# Interface mutations in a nanobody against an archaeal 3-oxoacid CoA-transferase

Target, an archaeal 3-oxoacid CoA-transferase: MNFSKTELMAIAAARMIAKSQAKTIFVGTGLPLLAATLAARLYMHEITLIYESGGISHAPRHLPISVADTRTYKGGFMTTTMDYVMSLASTGRIDLGLLGGAQIDPYGNLNTTVIGSWEKPSVRLPGSGGANEVGSLSNKVMIIMRQDKRKFVPKVDFITTPGWLQGGDSRKEAGLPTPSGPWMVVTQLGLYDFNGKNKRMRLIALMPGVSLDEVQANSSFEIEVASNVGAICDPTEEEIKILRDIDKYKILTGKEE

Starting nanobody: EVQLVESGGGLVQPGGSLRLSCAASGFTFMFRYMSWVRQAPGKGLEWIGRIRLKGKTNYNPSLESLVTISRDNSKNTLYLQMNSLRAEDTATYYCARDLGLSPSGIDGLDYWGQGTTVTVSS

The predicted pose of the binder on its target:
Amino acid sequence: MNFSKTELMAIAAARMIAKSQAKTIFVGTGLPLLAATLAARLYMHEITLIYESGGISHAPRHLPISVADTRTYKGGFMTTTMDYVMSLASTGRIDLGLLGGAQIDPYGNLNTTVIGSWEKPSVRLPGSGGANEVGSLSNKVMIIMRQDKRKFVPKVDFITTPGWLQGGDSRKEAGLPTPSGPWMVVTQLGLYDFNGKNKRMRLIALMPGVSLDEVQANSSFEIEVASNVGAICDPTEEEIKILRDIDKYKILTGKEE
Amino acid sequence: EVQLVESGGGLVQPGGSLRLSCAASGFTFMFRYMSWVRQAPGKGLEWIGRIRLKGKTNYNPSLESLVTISRDNSKNTLYLQMNSLRAEDTATYYCARDLGLSPSGIDGLDYWGQGTTVTVSS
Repeated sequence: MNFSKTELMAIAAARMIAKSQAKTIFVGTGLPLLAATLAARLYMHEITLIYESGGISHAPRHLPISVADTRTYKGGFMTTTMDYVMSLASTGRIDLGLLGGAQIDPYGNLNTTVIGSWEKPSVRLPGSGGANEVGSLSNKVMIIMRQDKRKFVPKVDFITTPGWLQGGDSRKEAGLPTPSGPWMVVTQLGLYDFNGKNKRMRLIALMPGVSLDEVQANSSFEIEVASNVGAICDPTEEEIKILRDIDKYKILTGKEE
Repeated sequence: EVQLVESGGGLVQPGGSLRLSCAASGFTFMFRYMSWVRQAPGKGLEWIGRIRLKGKTNYNPSLESLVTISRDNSKNTLYLQMNSLRAEDTATYYCARDLGLSPSGIDGLDYWGQGTTVTVSS
């Protein structure tokens, strides 16, 4: 059965979304939206998607195979203000936030905005600062991003989205809500939790065909590995079929596959 | 609503055999991986194995010679056959729906049955 690395990431993320048992999910665009939509279609029947743009849609228990495309429903989705969405997040009413980033460190701190120094940035990145702030206040935070040495770094150039900070109790001591914080990372190489030493990320599963050497070669810090790490199960035919139906117009992922 | 109901537990003599059943409803059974897990009194959870859509299985290596997992997709039923039972096989046995997220299966199980108790005693 043929599948791309992007398809594999979306499916693994959708399985993790199902594992979270979230009822309310804050989601941006792109791969996170594809994964959340897939999870709603396959695994979860009564979830609410809260969009970065402020839109809210109810995912019914049984979606048709030719599901509504948010692009084609131009004026009909519910909208709300960012103040209301922030109120939901800060009062613990968003179960799961889906985030991406340009850099991540061992404690799940994210940089979405700046590479280099703040005063003289070497690369300017498209930011999702408002979405990342709202998502980071969710009860659980899942980070979905590509992995390579430039992205997995010992220290991000600038923290735009706090994770576990310096580990241990440092997030709590900084006054950030507990128990909220980074829960999982999904990359094309594997799945990570934050149950490592001092709240460090820890590899808990490999993507099919990926070796531990490959994971470490694509990180600029030493990756802690859980006991008995092995590969997740291959995508099922149903997962692939539904995923490709959702993305048949390339609206959610564009050309980044 | 998702339901998983185990049956077939009870008292069995050492050396005996037992087949457990798990009736599934509320989801498309033939499209989901399924797992068996057991918990001996006072012990942690022990993953027994997983069965895929078309019947291929993955077993806990320590239990592979003792158990056989099968499924009947037309009856929405999962089975666990156990042979040559010993006192240490006394446990509560659970079936669970499997997301395929873990080689061991335990961390990726999203719905569990209530369990059925097997007691191996003379």

The site spans helices and loops. The binder's CDR3 lies against target R15, M16, A18, K19 and Q21 and reaches G230 and C233, while CDR1 and CDR2 between them cover target Y43, C233, T236 and E238. Numbering is sequential along each chain and follows no antibody scheme.

All structures and effects on binding here are a model's predictions, and none has been measured. Each design is made from the current lead, initially the starting nanobody.

## R32->K + L101->S + D110->G

Where R32->K + L101->S + D110->G is made, predicted affinity falls sharply. In the current lead, binder R32 rests on target Y43, L101 sits against target R15, M16 and K19, and the D110 backbone hydrogen-bonds to target Q21. The variant has no reliable pose. Losing leucine's nonpolar bulk is a plausible cause, but the three mutations cannot be separated.

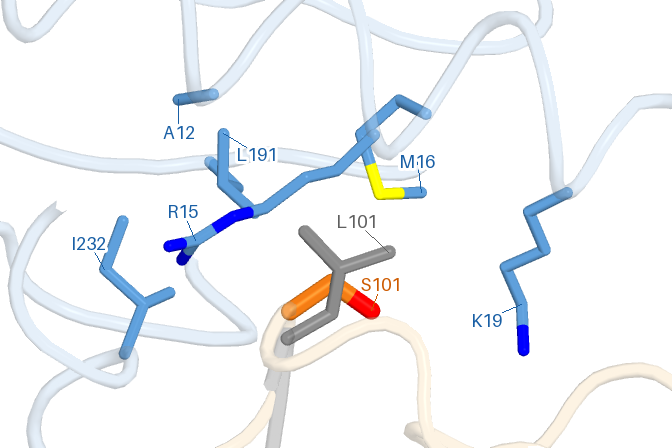
L101->S near target R15, M16 and K19, with the old side chain gray, the new one orange and target residues blue. Dashes in these pictures mark polar contacts in a single prediction; the text counts only contacts that most of the models share.

## R32->F + L101->P

Carrying R32->F + L101->P, the modelled complex appears much less stable than that of the current lead. Its geometry is uncertain. Phenylalanine could in principle still meet target Y43, whereas proline would shorten the reach toward target M16 and constrain the CDR3 backbone.

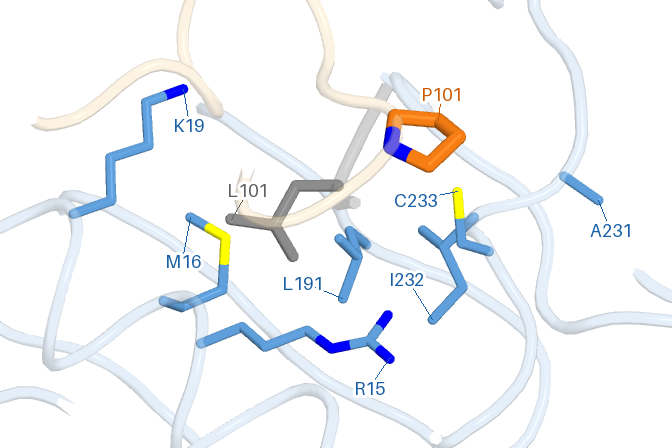
L101->P laid onto the earlier design's pose, near target R15, M16 and K19.

## M30->E + Y33->P

Benchmarked against the current lead, the M30->E + Y33->P variant ranks far lower for predicted binding. Binder M30 has no lasting contact to lose, but Y33 lies on target C233 and T236. Proline removes that ring and may distort CDR1, although no dependable pose is available to confirm this.

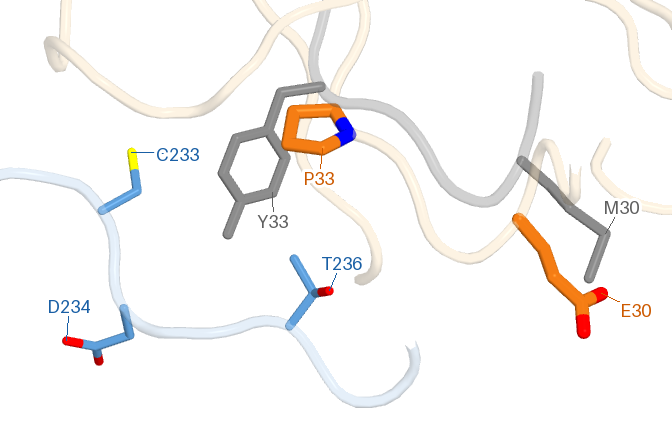
M30->E + Y33->P, with target C233, D234 and T236.

## M30->S + F31->W

The predicted outcome of M30->S + F31->W for engagement of the target is an improvement, and this design becomes the current lead. Binder F31 contacts target E238, and W31 keeps that contact while adding target L42. The larger ring probably covers more nonpolar surface. Position 30 makes no consistent contact before or after, though an indirect contribution from serine remains possible.

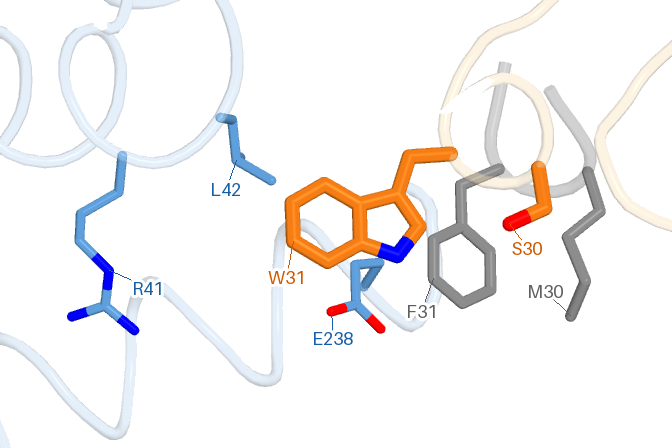
M30->S + F31->W, with target R41, L42 and E238.

## R52->S + L99->I

The R52->S + L99->I variant is predicted to bind far less avidly than the current lead. Binder R52 only grazes target C233, whereas L99 nestles among target A18, K19 and Y43 and hydrogen-bonds through its backbone to R15. The variant cannot be placed with confidence. Isoleucine branches closer to the backbone than leucine and may fit this space poorly.

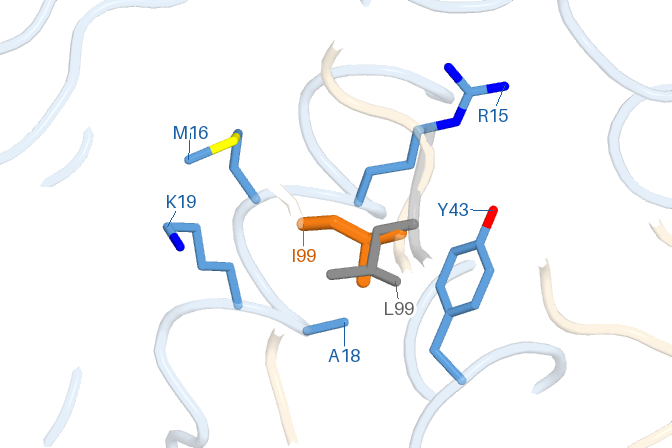
L99->I among target R15, A18, K19 and Y43.

## L99->V + G100->R

In this model, L99->V + G100->R appears to leave the binder much worse at binding, with no well-defined pose. In the current lead, the backbone of binder G100 hydrogen-bonds to target R15 and to the backbone of C233. So close an approach probably leaves little room for arginine, and valine at 99 would have less reach toward target A18 and Y43.

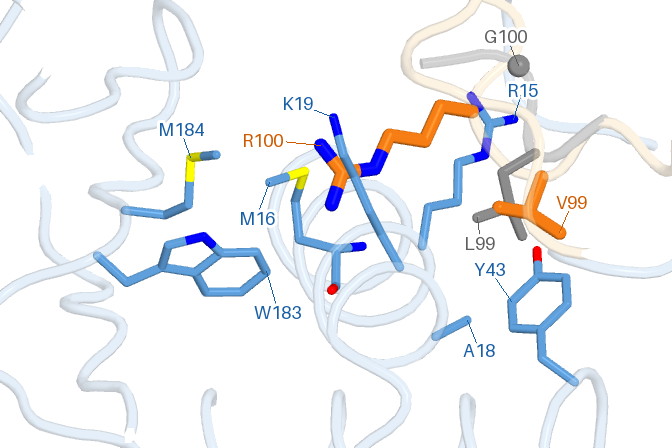
L99->V + G100->R laid onto the earlier design's pose, near target R15, A18, K19 and Y43.

## L53->S + P103->E

Where L53->S + P103->E is made, predicted affinity is roughly preserved, and the current lead stays. Binder position 53 gives up packing on target T236 for a glancing contact with E238. Binder P103 lies on target G230 and A231; E103 keeps only A231 but adds a hydrogen bond between their backbones. These changes may offset each other, or each may matter little.

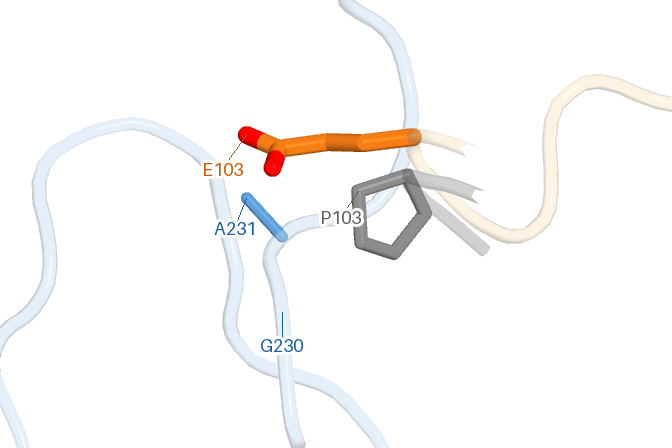
P103->E beside target G230 and A231.

## R32->V + R52->W + L53->S

Carrying R32->V + R52->W + L53->S, the modelled complex appears far more stable than that of the current lead, and all three mutations are carried forward. Binder V32 retains the contact with target Y43, and binder R97 now also rests on Y43 and hydrogen-bonds to its backbone. The smaller, uncharged valine may make room for that arginine.

Binder S53 trades leucine's contact with target T236 for a hydrogen bond to the acidic E238, while W52 makes no persistent contact. L53->S brings no net gain alongside P103->E, so any benefit from it may depend on its neighbours, and no single mutation can take the credit.

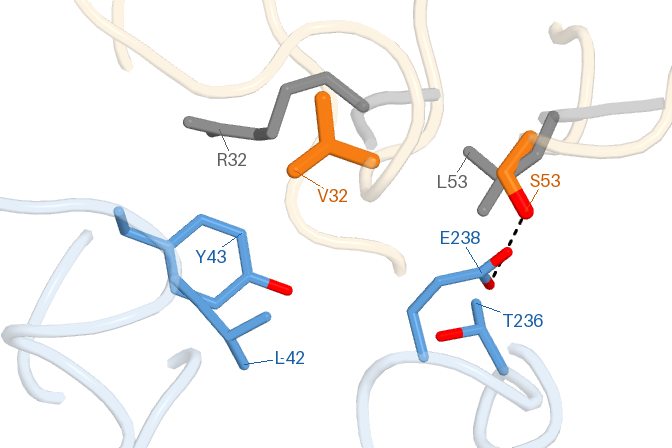
R32->V + L53->S, with target L42, Y43, T236 and E238.

## Y33->F + G100->E + L101->I

Benchmarked against the current lead, the Y33->F + G100->E + L101->I variant ranks far lower for predicted binding. No trustworthy pose emerges, and each mutation has a possible cost. Phenylalanine lacks the hydroxyl that links binder Y33 to the backbone of target D234, glutamate may crowd the approach to target R15 and C233, and isoleucine reshapes the surface facing target M16.

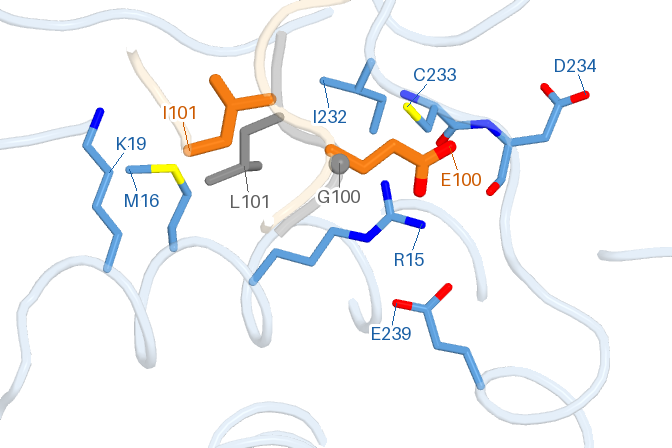
G100->E + L101->I laid onto the earlier design's pose, near target R15, M16, K19 and C233.

## K54->N + L99->Y + P103->V

The predicted outcome of K54->N + L99->Y + P103->V for target engagement is a large loss. In the current lead, binder K54 skims target E237 and E238, P103 lies on target G230, and L99 fits among target R15, A18, K19 and Y43. The variant's placement is unresolved. Tyrosine, like isoleucine and valine, may be a poor match for a space that suits leucine.

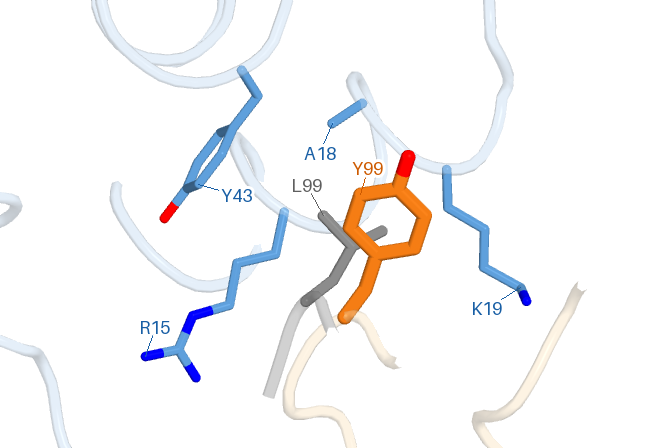
L99->Y among target R15, A18, K19 and Y43.

## L101->E + P103->Q

The L101->E + P103->Q variant is expected to bind far less avidly than the current lead, despite new polar contacts. Binder E101 still touches target M16 and forms a salt bridge with K19, and binder Q103 hydrogen-bonds to the backbones of target A231 and I232. However, position 101 loses target R15, and binder D107 loses its backbone hydrogen bond to target K19. The new bonds may not repay the cost of stripping water from a charged group where leucine sat.

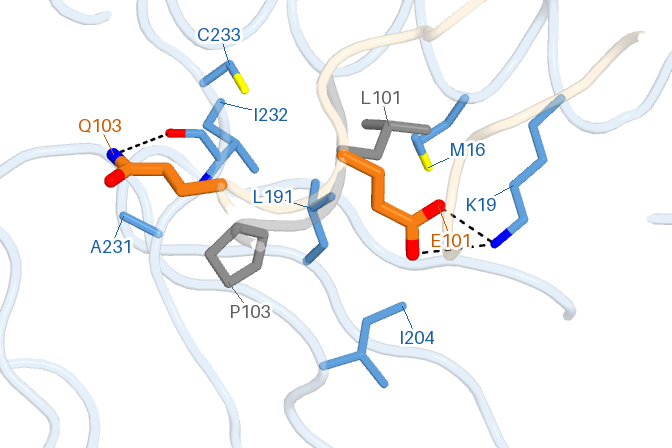
L101->E + P103->Q, with target M16, K19, A231, I232 and C233.

## W31->P + Y33->N

In this model, W31->P + Y33->N appears to leave the binder much worse at binding. Binder P31 keeps target L42 and E238 but loses I242, which W31 reaches in the current lead. Binder N33 only brushes target T236, giving up C233 and the bond to D234. Binder W52 settles onto target C233, which seemingly cannot make up for two lost aromatic side chains.

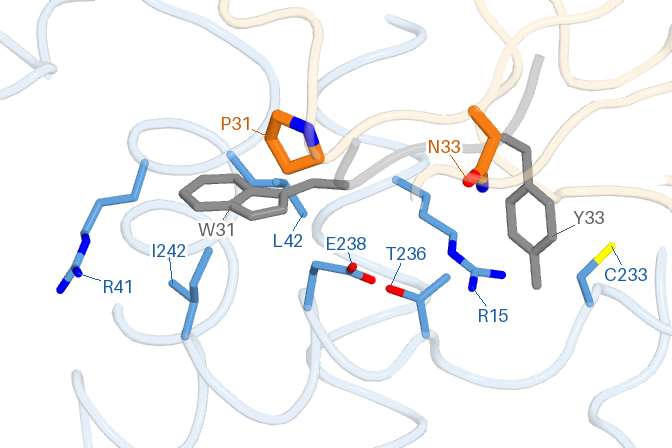
W31->P + Y33->N, with target L42, C233, T236, E238 and I242.

## S53->T + L101->P

Where S53->T + L101->P is made, predicted affinity drops steeply, and the pose becomes uncertain. Threonine retains a hydroxyl that could still bond to target E238. Proline is the likelier cause, since it removes leucine's packing on target R15, M16 and K19 and also accompanies a large loss alongside R32->F.

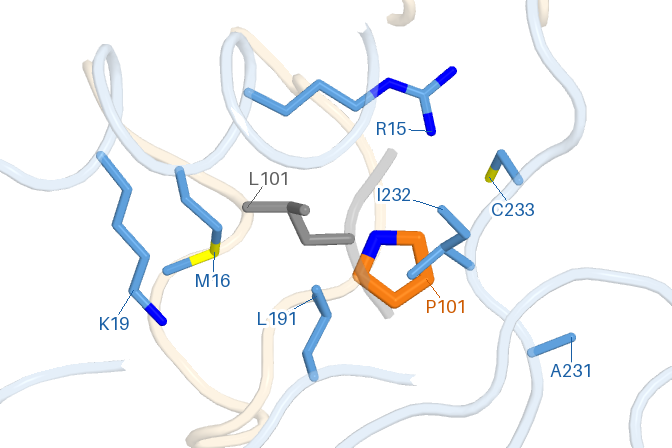
L101->P laid onto the earlier design's pose, near target R15, M16, K19 and I232.

## G26->Q + Y111->R

Carrying G26->Q + Y111->R, the modelled complex appears more stable than that of the current lead, which this design replaces. Binder position 26 makes only marginal contact with target H45 before and after, and R111 loses the faint contact that Y111 has with target Q21. These contacts do not explain the gain.

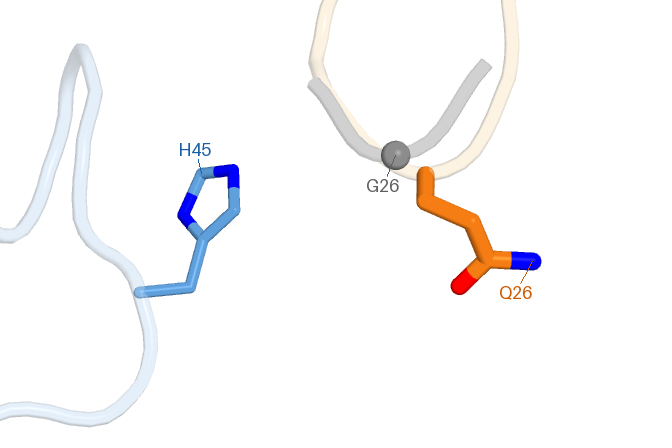
G26->Q beside target H45.

## S53->R + R97->I

Benchmarked against the current lead, the S53->R + R97->I variant ranks far lower for predicted binding and is not kept. The model finds no convincing pose. Isoleucine cannot reproduce the side-chain hydrogen bond from binder R97 to the backbone of target Y43. Arginine at 53 complements the charge of target E238 but may be too large for serine's place.

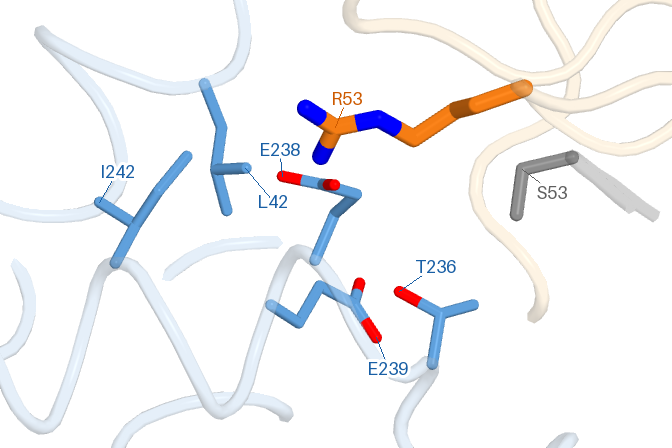
S53->R near target T236, E238, E239 and I242.

## M30->S + F31->W + R32->V + R52->W + L53->S + G26->Q + Y111->R

The best design overall combines these seven mutations. It ranks far above the start for predicted binding, and its interface is modelled with confidence.

Final sequence: EVQLVESGGGLVQPGGSLRLSCAASQFTFSWVYMSWVRQAPGKGLEWIGRIWSKGKTNYNPSLESLVTISRDNSKNTLYLQMNSLRAEDTATYYCARDLGLSPSGIDGLDRWGQGTTVTVSS

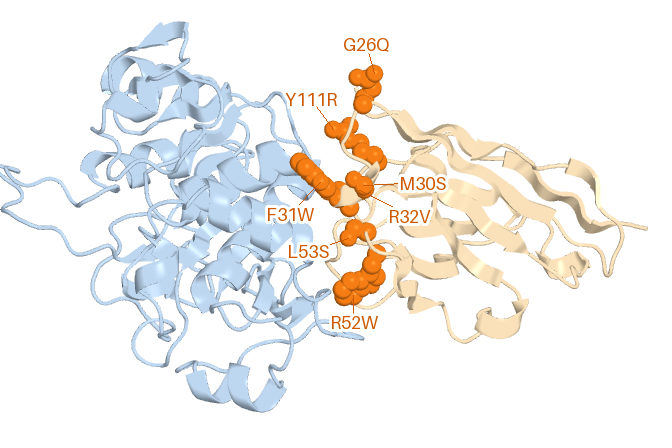
The whole final complex, with the target pale blue, the binder pale orange and side chains that differ from the start as orange spheres.

## What the target wants from a binder

The predictions favor a CDR3 with leucine at 99 and 101, packed against the target helix from R15 to K19. Between them, G100 offers its backbone to target R15 and C233. Binder R97 holds target Y43, and the backbones of binder D107 and D110 bond to target K19 and Q21.

In CDR1, they favor a large aromatic at 31 over target L42, E238 and I242, a compact nonpolar residue at 32 against target Y43, and tyrosine at 33 along target C233, D234 and T236. In CDR2, the small polar S53 hydrogen-bonds to target E238, and binder K54 forms a salt bridge with the same residue in the final model.

The changes to avoid are substitutions at binder positions 33, 99, 100 and 101, including conservative ones, and probably the loss of R97. Every design containing one is predicted to bind far worse, although none tests such a mutation alone. At this site, extra polar contacts appear to be a poor trade for well-fitted nonpolar packing.